# Residue replacements in a minibinder against ribose-5-phosphate isomerase

A leucine set among acidic and polar side chains marks the site considered here on ribose-5-phosphate isomerase from a Bacillota bacterium. All structures and effects below are computed, and none is confirmed by experiment.

Target sequence, possibly one domain of the protein: MKIAIATDHNGVNEKKTLIESLKEYEFLDKSTDNTPIDDYPDFAFRVAKSVINKEADFGVLMCGTGIGMSIAANKVKGIRCAHCSNLEQSHLAREHNDANIIALSYKQDINELIDMIKEFINTPHSEDERHHRRVNKIINIENGTYNEL

Starting 89-residue minibinder: MEEALREIAELLRTPEGEEKLRQALRDFTRERGKDWLAKYFEPGNPFLESVVRRVRGGPISPEQLEEIRRFARHFGISPEEVLEFMRSQ

Predicted starting complex, target first:
């Protein structure tokens, strides 16, 4: 299982701790070059491309709130990035929405983040037709083929 | 809310109260259709073990209650609803 990961310059220590705590996964670190003036969308794009190109199976993005990372990643075709702040959101991001990137706040407790990442990665997409239909509508919106029916 | 947090803190001060709470949490989450969540209330989850350790580390204080509040928030659980569930068993 390969996981692309990145953070803005304020989350470097938290990223390192997550990588060290989750040794069962192979992390592809996409933010080894942080500077005090870096731009978080650059890192969101790197992680998004790694997932789209099948280099990584999932992505993890972190910033102060996770919001900006989520917005930026979702501009990349094929990405469904979920901004999550608790365990249930991490579960449902996968189960209901087939998200392929989770966006987090590095300000959150590290043990909470560990649980959230593991739940996200290990939760399969639902077999329920309702959830597949809705994800397909999201894909169609992105592709310009959306039909409300 | 604060009274519910104190009652949970009192439960967590003993192994017997802890197990009673853990069992109630597993049963409560399963009854609400969140079976996937029940596994986090078995022994060994690092976050929950940390909360238990901190609650037992001293007198019940605002800091102890905040640990329980964080626990409830992380798992998306209402302390009041869990205690009500326990009383109904």
């Amino acid at each position: 299982m390969k996981i692309a990961i990145a953070t803005d310059h304020n989350g470097v220590n938290e990223k390192k701790t997550l990588i060290e705590s989750l040794k069962e996964y192979e992390f592809l670190d996409k933010s080894t070059d942080n500077t005090p003036i870096d731009d978080y969308p650059d890192f969101a794009f790197r992680v998004a491309k790694s997932v789209i190109n099948k280099e990584a199976d999932f992505g993890v993005l972190m910033c102060g709130t996770g919001i900006g990372m989520s917005i930026a990643a979702n501009k990349v075709k094929g990405i469904r990035c979920a901004h999550c702040s608790n365990l249930e959101q991490s579960h449902l991001a996968r189960e209901h929405n087939d998200a392929n990137i989770i966006a987090l706040s590095y300000k959150q407790d590290i043990n909470e983040l560990i649980d959230m990442i593991k739940e996200f990665i290990n939760t399969p997409h639902s077999e329920d037709e309702r959830h597949h239909r809705r994800v397909n509508k999201i894909i169609n919106i992105e592709n310009g083929t959306y039909n409300e029916l | 809310m604060e009274e519910a947090l104190r009652e949970i803190a009192e439960l967590l001060r003993t192994p017997e109260g802890e197990e009673k709470l853990r069992q109630a949490l597993r049963d409560f989450t399963r009854e609400r259709g969140k079976d996937w969540l029940a596994k986090y209330f078995e022994p060994g989850n690092p976050f929950l073990e940390s909360v238990v350790r901190r609650v037992r580390g001293g007198p019940i204080s605002p800091e102890q209650l905040e640990e329980i509040r964080r626990f409830a928030r992380h798992f998306g659980i209402s302390p009041e609803e869990v205690l009500e569930f326990m009383r109904s068993q």

That leucine, target Leu87, initially meets binder Trp36 and Tyr40 from helix 3 and His74 and Phe75 from helix 5. Around it, the target presents the carboxylates of Glu88, Glu112, Asp115 and Glu119. All replacements are in the binder, and each mutant is compared with the parent sequence, meaning the best design up to that point.

1. With isoleucine in place of Trp36 and asparagine in place of Arg70, predicted affinity decreases sharply. The tryptophan lies against target Leu87, Glu88, His91 and Glu119, whereas Arg70, in helix 5, only grazes target Glu112. The mutant cannot be placed reliably on the target. A small branched side chain probably cannot cover the surface that the indole ring spans, although the replacements are not tested separately.

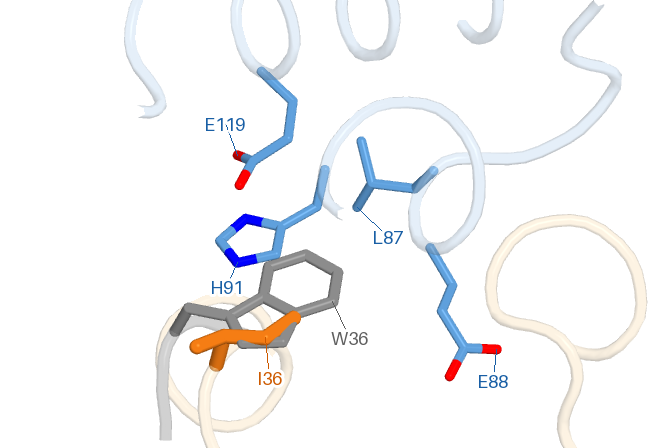
Isoleucine (orange) in place of Trp36 (gray), with target Leu87, Glu88, His91 and Glu119 in blue. In every panel, a dashed line is a polar contact in that particular model; the text goes by what most predictions agree on, which may be fewer bonds.

2. Arginine in place of Tyr40, together with leucine in place of Phe47, is expected to reduce affinity. The tyrosine rests on target Leu87, Asp115 and Glu119 and hydrogen-bonds to the last; arginine still reaches the leucine and forms salt bridges with these acids. In helix 4, position 47 shifts from target Asn111 and Glu112 to Asp115. Binder Trp36 and Arg73 gain hydrogen bonds, but Lys39 loses its salt bridge to target Glu119, and Asn45 its hydrogen bond to target Asp115. The new charge pairs apparently do not repay what is lost.

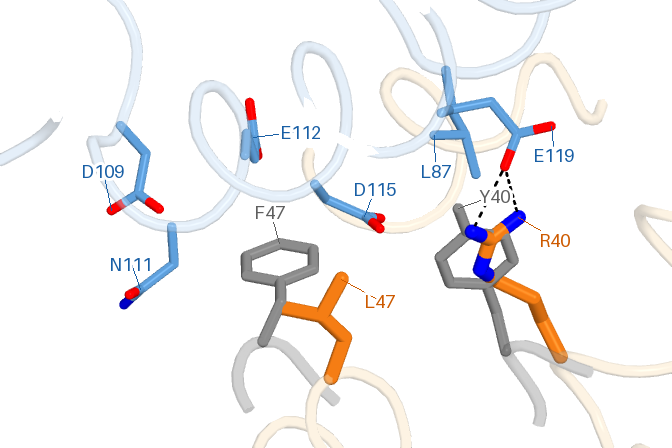
Arginine in place of Tyr40 and leucine in place of Phe47, with target Leu87, Asn111, Glu112, Asp115 and Glu119.

3. Lysine in place of Arg70 and glutamate in place of Phe75 make computed binding go down. No dependable bound arrangement emerges. Lysine preserves the positive charge, so the likelier cause is glutamate, which removes a ring from target Leu87 and brings negative charge toward an acidic surface.

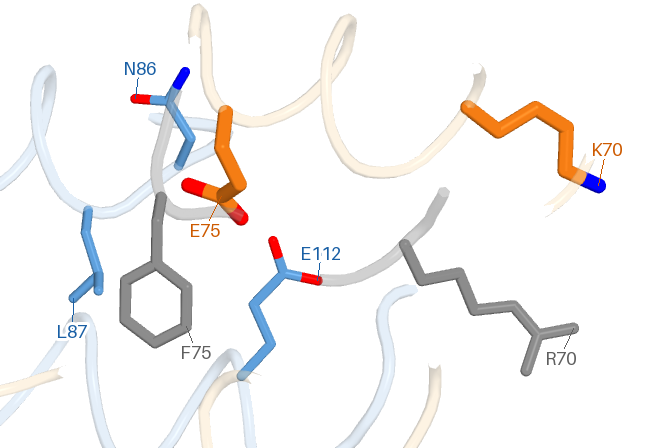
Glutamate in place of Phe75 and lysine in place of Arg70, with target Asn86, Leu87 and Glu112.

4. This mutant carries asparagine in place of Tyr40 and tyrosine in place of Asn45, and its predicted affinity decreases greatly. Its position on the target is uncertain. Asparagine is probably too short to reproduce the tyrosine's packing, while the bulky ring at loop position 45 may disrupt the hydrogen bond to target Asp115.

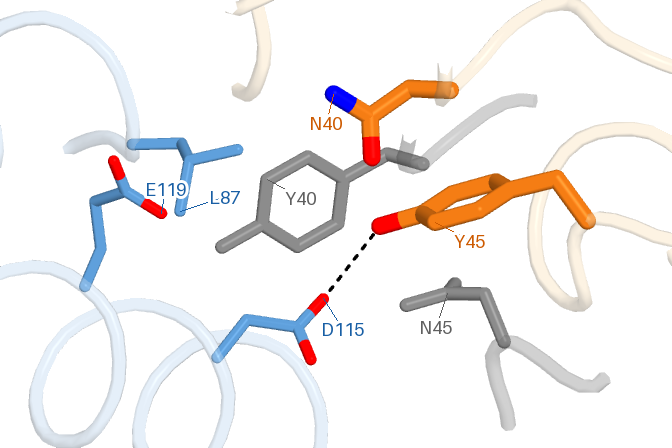
Asparagine in place of Tyr40 and tyrosine in place of Asn45, with target Leu87, Asp115 and Glu119.

5. With serine in place of Tyr40 and tyrosine in place of Phe75, computed binding goes down steeply. Both original rings touch target Leu87, and the new contacts cannot be assigned with confidence. Removing one ring and adding a hydroxyl to the other plausibly spoils the nonpolar cover over that leucine.

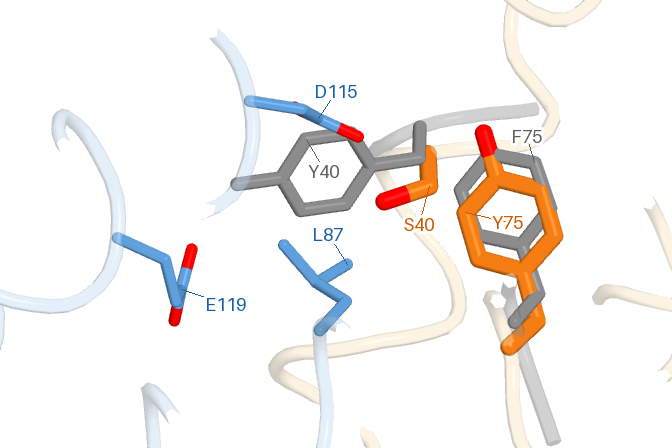
Serine in place of Tyr40 and tyrosine in place of Phe75, with target Leu87, Asp115 and Glu119.

6. Phenylalanine in place of Tyr40 and glutamate in place of Arg73 are expected to reduce affinity greatly. Phenylalanine keeps the ring but lacks the hydroxyl that can bond to target Glu119. Arg73, in helix 5, merely brushes target Asn86, yet reversing its charge may cause repulsion from the acidic site. Either could matter, and the complex is too uncertain to show which.

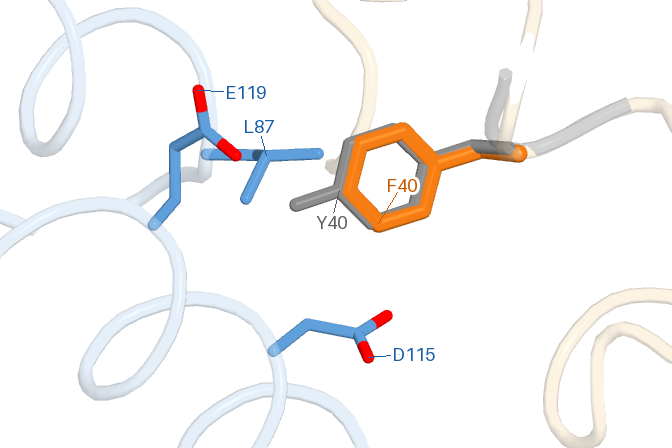
Phenylalanine in place of Tyr40, with target Leu87, Asp115 and Glu119.

7. For glutamine in place of Lys34 and arginine in place of His74, predicted affinity decreases sharply. Lys34, in a loop, forms a salt bridge with target Glu88 that neutral glutamine cannot keep. His74 fits against target Leu87 and Glu112, hydrogen-bonds to Asp115, and bonds backbone to backbone with Leu87. No reliable complex results; arginine may be too long for so close a fit, despite its complementary charge.

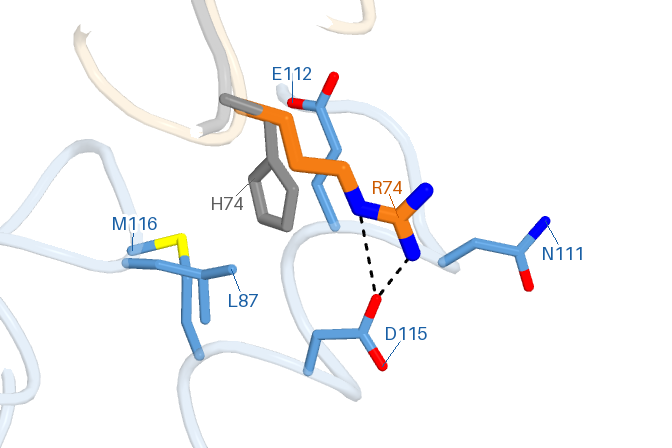
Arginine in place of His74, with target Leu87, Glu112, Asp115 and Met116.

8. Arginine in place of Tyr40 is now paired with asparagine in place of His74, and computed binding goes down markedly. The binder finds no well-defined position. The loss exceeds that of mutant 2, which shares Arg40, suggesting that the histidine ring contributes something a smaller amide does not.

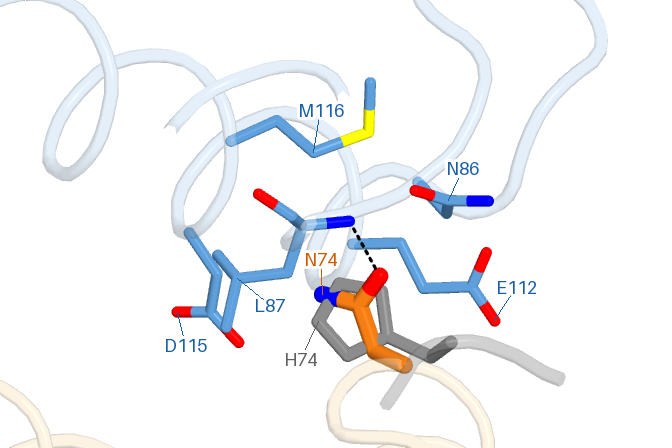
Asparagine in place of His74, with target Leu87, Glu112, Asp115 and Met116.

9. With phenylalanine in place of Trp36 and asparagine in place of Arg73, predicted affinity decreases. The smaller ring retains target Glu88 and His91 but no longer reaches Leu87 or Glu119. Asn73 gains a backbone hydrogen bond with target Asn86. Phenylalanine thus seems only a partial substitute for the broad indole.

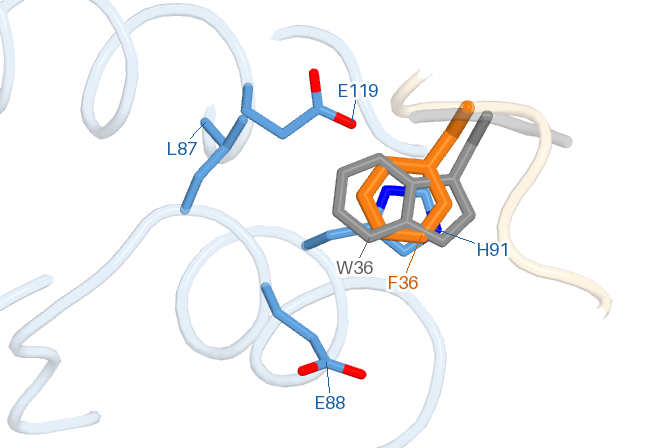
Phenylalanine in place of Trp36, with target Leu87, Glu88, His91 and Glu119.

10. Serine in place of Trp36, combined with asparagine in place of Arg70, is expected to reduce affinity severely. As with mutant 1, the modelled placement is unreliable. Serine offers almost no packing surface, which fits a need for a large ring at position 36, though the shared Asn70 may contribute in both mutants.

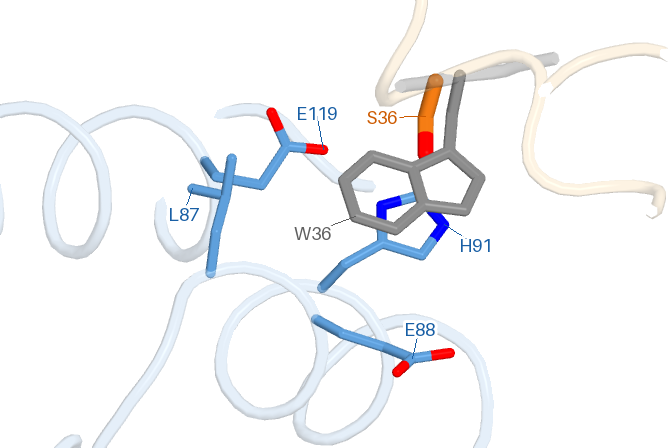
Serine in place of Trp36, overlaid on the earlier design's pose, with target Leu87, Glu88, His91 and Glu119.

11. With histidine in place of Pro46 and phenylalanine in place of Arg73, computed binding goes up. Where arginine hardly reaches target Asn86, phenylalanine lies across the target loop at Ser85 and Asn86 and makes a backbone hydrogen bond with the latter. Position 46, in helix 4, has no persistent contact before or after. Binder Arg70 gains a salt bridge to target Glu112, while binder Asn45 and Phe47 let go of target Asp115 and Asn111, respectively. The flat ring against the loop is the more evident explanation, but it is not tested alone. Both replacements are carried forward.

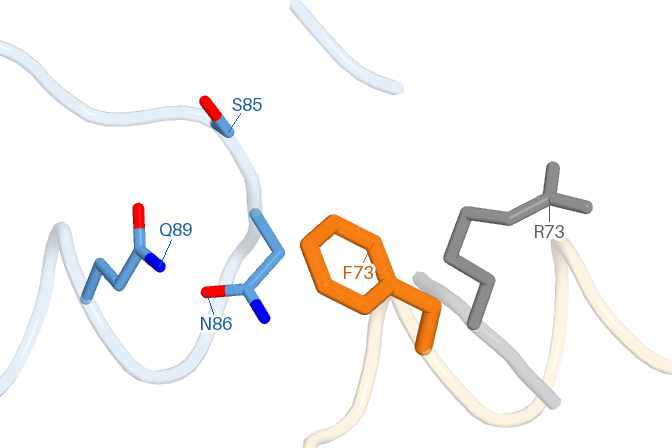
Phenylalanine in place of Arg73, with target Ser85, Asn86 and Gln89.

12. Serine in place of Phe47 and threonine in place of Phe75 are expected to enhance affinity. The rings had rested on target Glu112 and Leu87, respectively. Ser47 only skims target Asn111, Glu112 and Asp115, and Thr75 makes no lasting contact, so the contacts do not explain the gain. This mutant becomes the parent sequence.

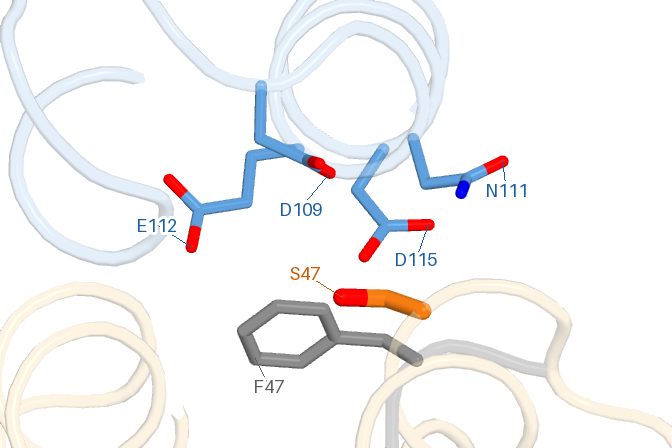
Serine in place of Phe47, with target Asn111, Glu112 and Asp115.

13. For serine in place of Trp36 and threonine in place of Ser50, predicted affinity decreases greatly. No trustworthy complex is obtained. Ser50, in helix 4, only grazes target Asn111, and threonine is a conservative replacement. Because Arg70 is intact this time, the result strengthens the inference that losing the indole is itself costly.

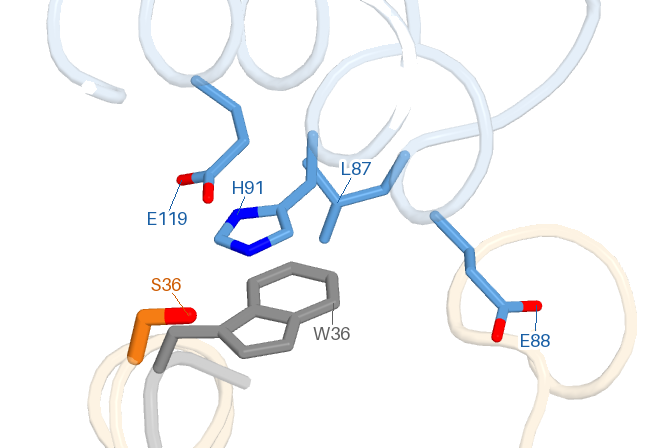
Serine in place of Trp36, with target Leu87, Glu88, His91 and Glu119.

14. This mutant has leucine in place of Arg54 and serine in place of Gly76, and predicted affinity increases. The loop glycine scarcely meets target Glu88, whereas serine packs against it and hydrogen-bonds to target Asn86 and Glu88. In helix 4, position 54 gives up a marginal contact with target Asp109. A short hydroxyl side chain suits neighbouring amide and carboxylate groups and probably accounts for the gain. Both replacements enter the parent sequence.

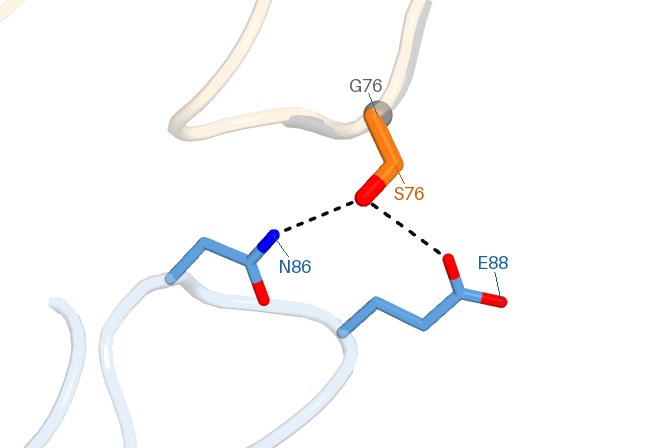
Serine in place of Gly76, with target Asn86 and Glu88.

15. With histidine in place of Ser50 and glycine in place of Ser76, computed binding goes down sharply. His50 loses the faint contact with target Asn111, and Gly76 forfeits the hydrogen bonds to target Asn86 and Glu88. This supports a role for Ser76, although the histidine may carry its own cost.

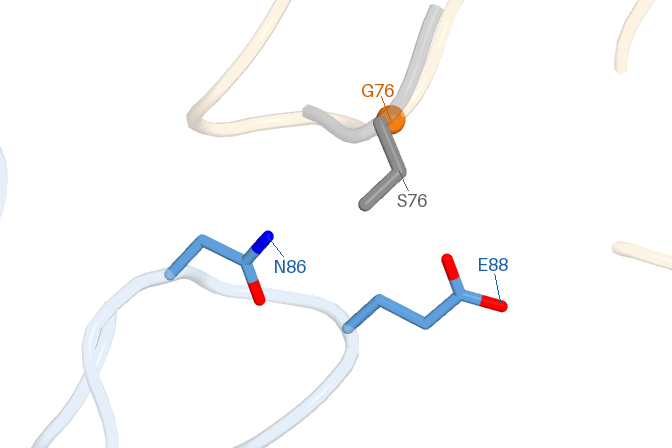
Glycine in place of Ser76, with target Asn86 and Glu88.

16. Phenylalanine in place of Thr75 and glycine in place of Ser76 restore two starting residues and are expected to reduce affinity greatly. The ring regains its packing on target Leu87, but the Ser76 hydrogen bonds disappear. So do contacts that the parent sequence has by now acquired: binder His46 against target Asn111, and hydrogen bonds from binder Ser47 to target Asp115 and the Asn111 backbone. Extra nonpolar contact apparently cannot offset these losses.

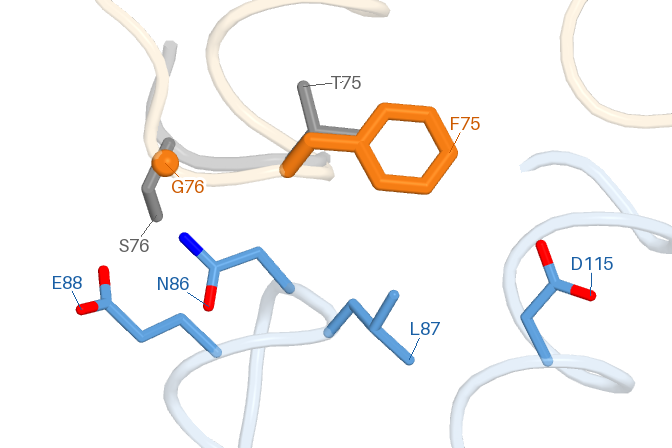
Glycine in place of Ser76 and phenylalanine in place of Thr75, with target Asn86, Leu87, Glu88 and Asp115.

17. Given asparagine in place of Arg70 and arginine in place of Ser76, predicted affinity decreases steeply. In the parent sequence, Arg70 now forms salt bridges with target Asp109 and Glu112; asparagine just brushes the latter. Arg76 trades the serine's hydrogen bonds for a salt bridge to target Glu88 and lies against Asn86, while binder Phe73 loses its hold on target Ser85 and Asn86. The long side chain may crowd this loop, compounding the loss at position 70.

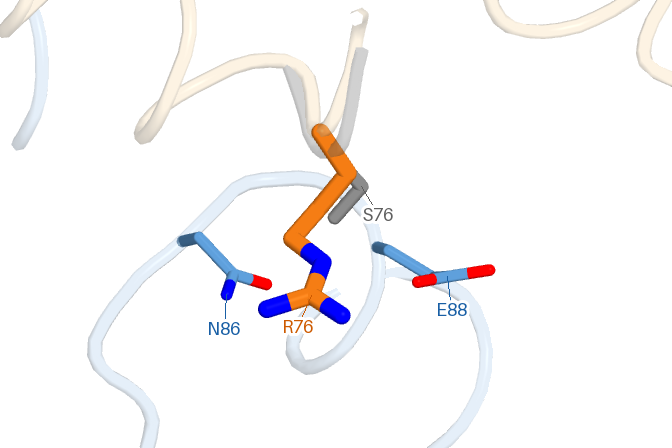
Arginine in place of Ser76, with target Asn86 and Glu88.

18. Alanine in place of Ser50 and asparagine in place of His74 make computed binding go down greatly. Ala50 loses only a glancing contact with target Asn111. Asn74 keeps the backbone bond to target Leu87 and still touches Glu112, but lacks the histidine's packing on Leu87 and Met116 and its hydrogen bond to Asp115. Binder Ser47 also loses its hydrogen bonds. Together with mutants 7 and 8, this suggests that the position needs a compact ring able both to pack and to hydrogen-bond.

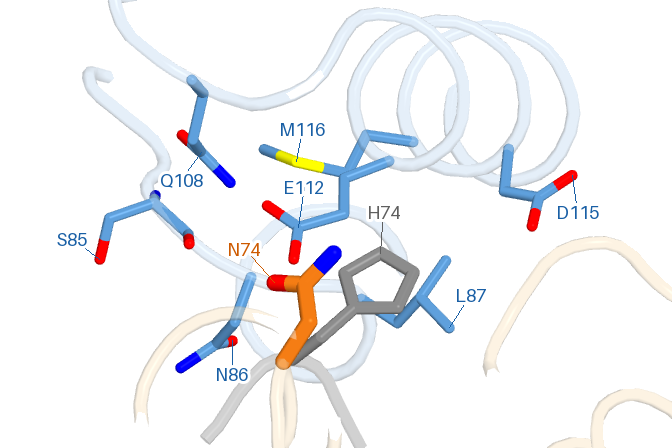
Asparagine in place of His74, with target Leu87, Glu112, Asp115 and Met116.

The best design overall is mutant 14, which has a confidently modelled interface and a predicted affinity far above that of the start. It carries His46, Ser47, Leu54, Phe73, Thr75 and Ser76.

Final sequence: MEEALREIAELLRTPEGEEKLRQALRDFTRERGKDWLAKYFEPGNHSLESVVRLVRGGPISPEQLEEIRRFAFHTSISPEEVLEFMRSQ

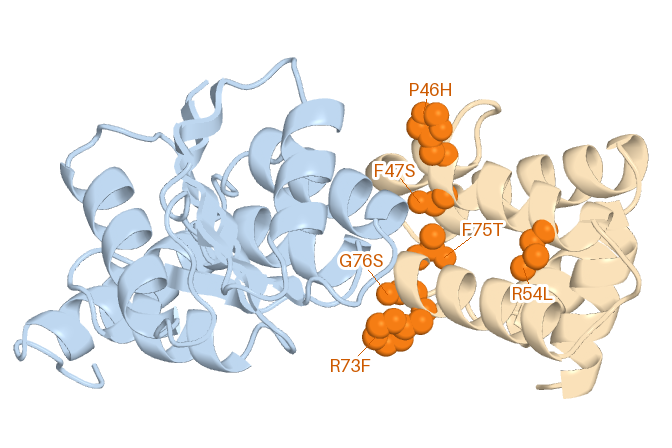
The final complex, with the target in pale blue, the binder in pale orange and side chains that differ from the start as orange spheres.

The predictions favor a binder that surrounds target Leu87 with rings that also engage its polar neighbours: a broad indole at position 36, tyrosine at 40 bonding to target Glu119, and histidine at 74 bonding to target Asp115. At the rim, they favor phenylalanine at 73 against target Ser85 and Asn86, and small hydroxyl side chains, with Ser76 facing target Asn86 and Glu88 and Ser47 facing target Asn111 and Asp115. Binder Lys34, Lys39 and Arg70 supply positive partners for the target's acids. Because replacements come in pairs, these individual assignments remain inferences.

The predictions disfavor shrinking Trp36, exchanging Tyr40 or His74, removing the hydroxyl at 76, and adding glutamate to helix 5. Charge matching alone appears insufficient, since every mutant with arginine at 40, 74 or 76 has lower predicted affinity. Nor does every ring need keeping: the phenylalanines at 47 and 75 can together give way to small polar residues, with a gain in computed binding.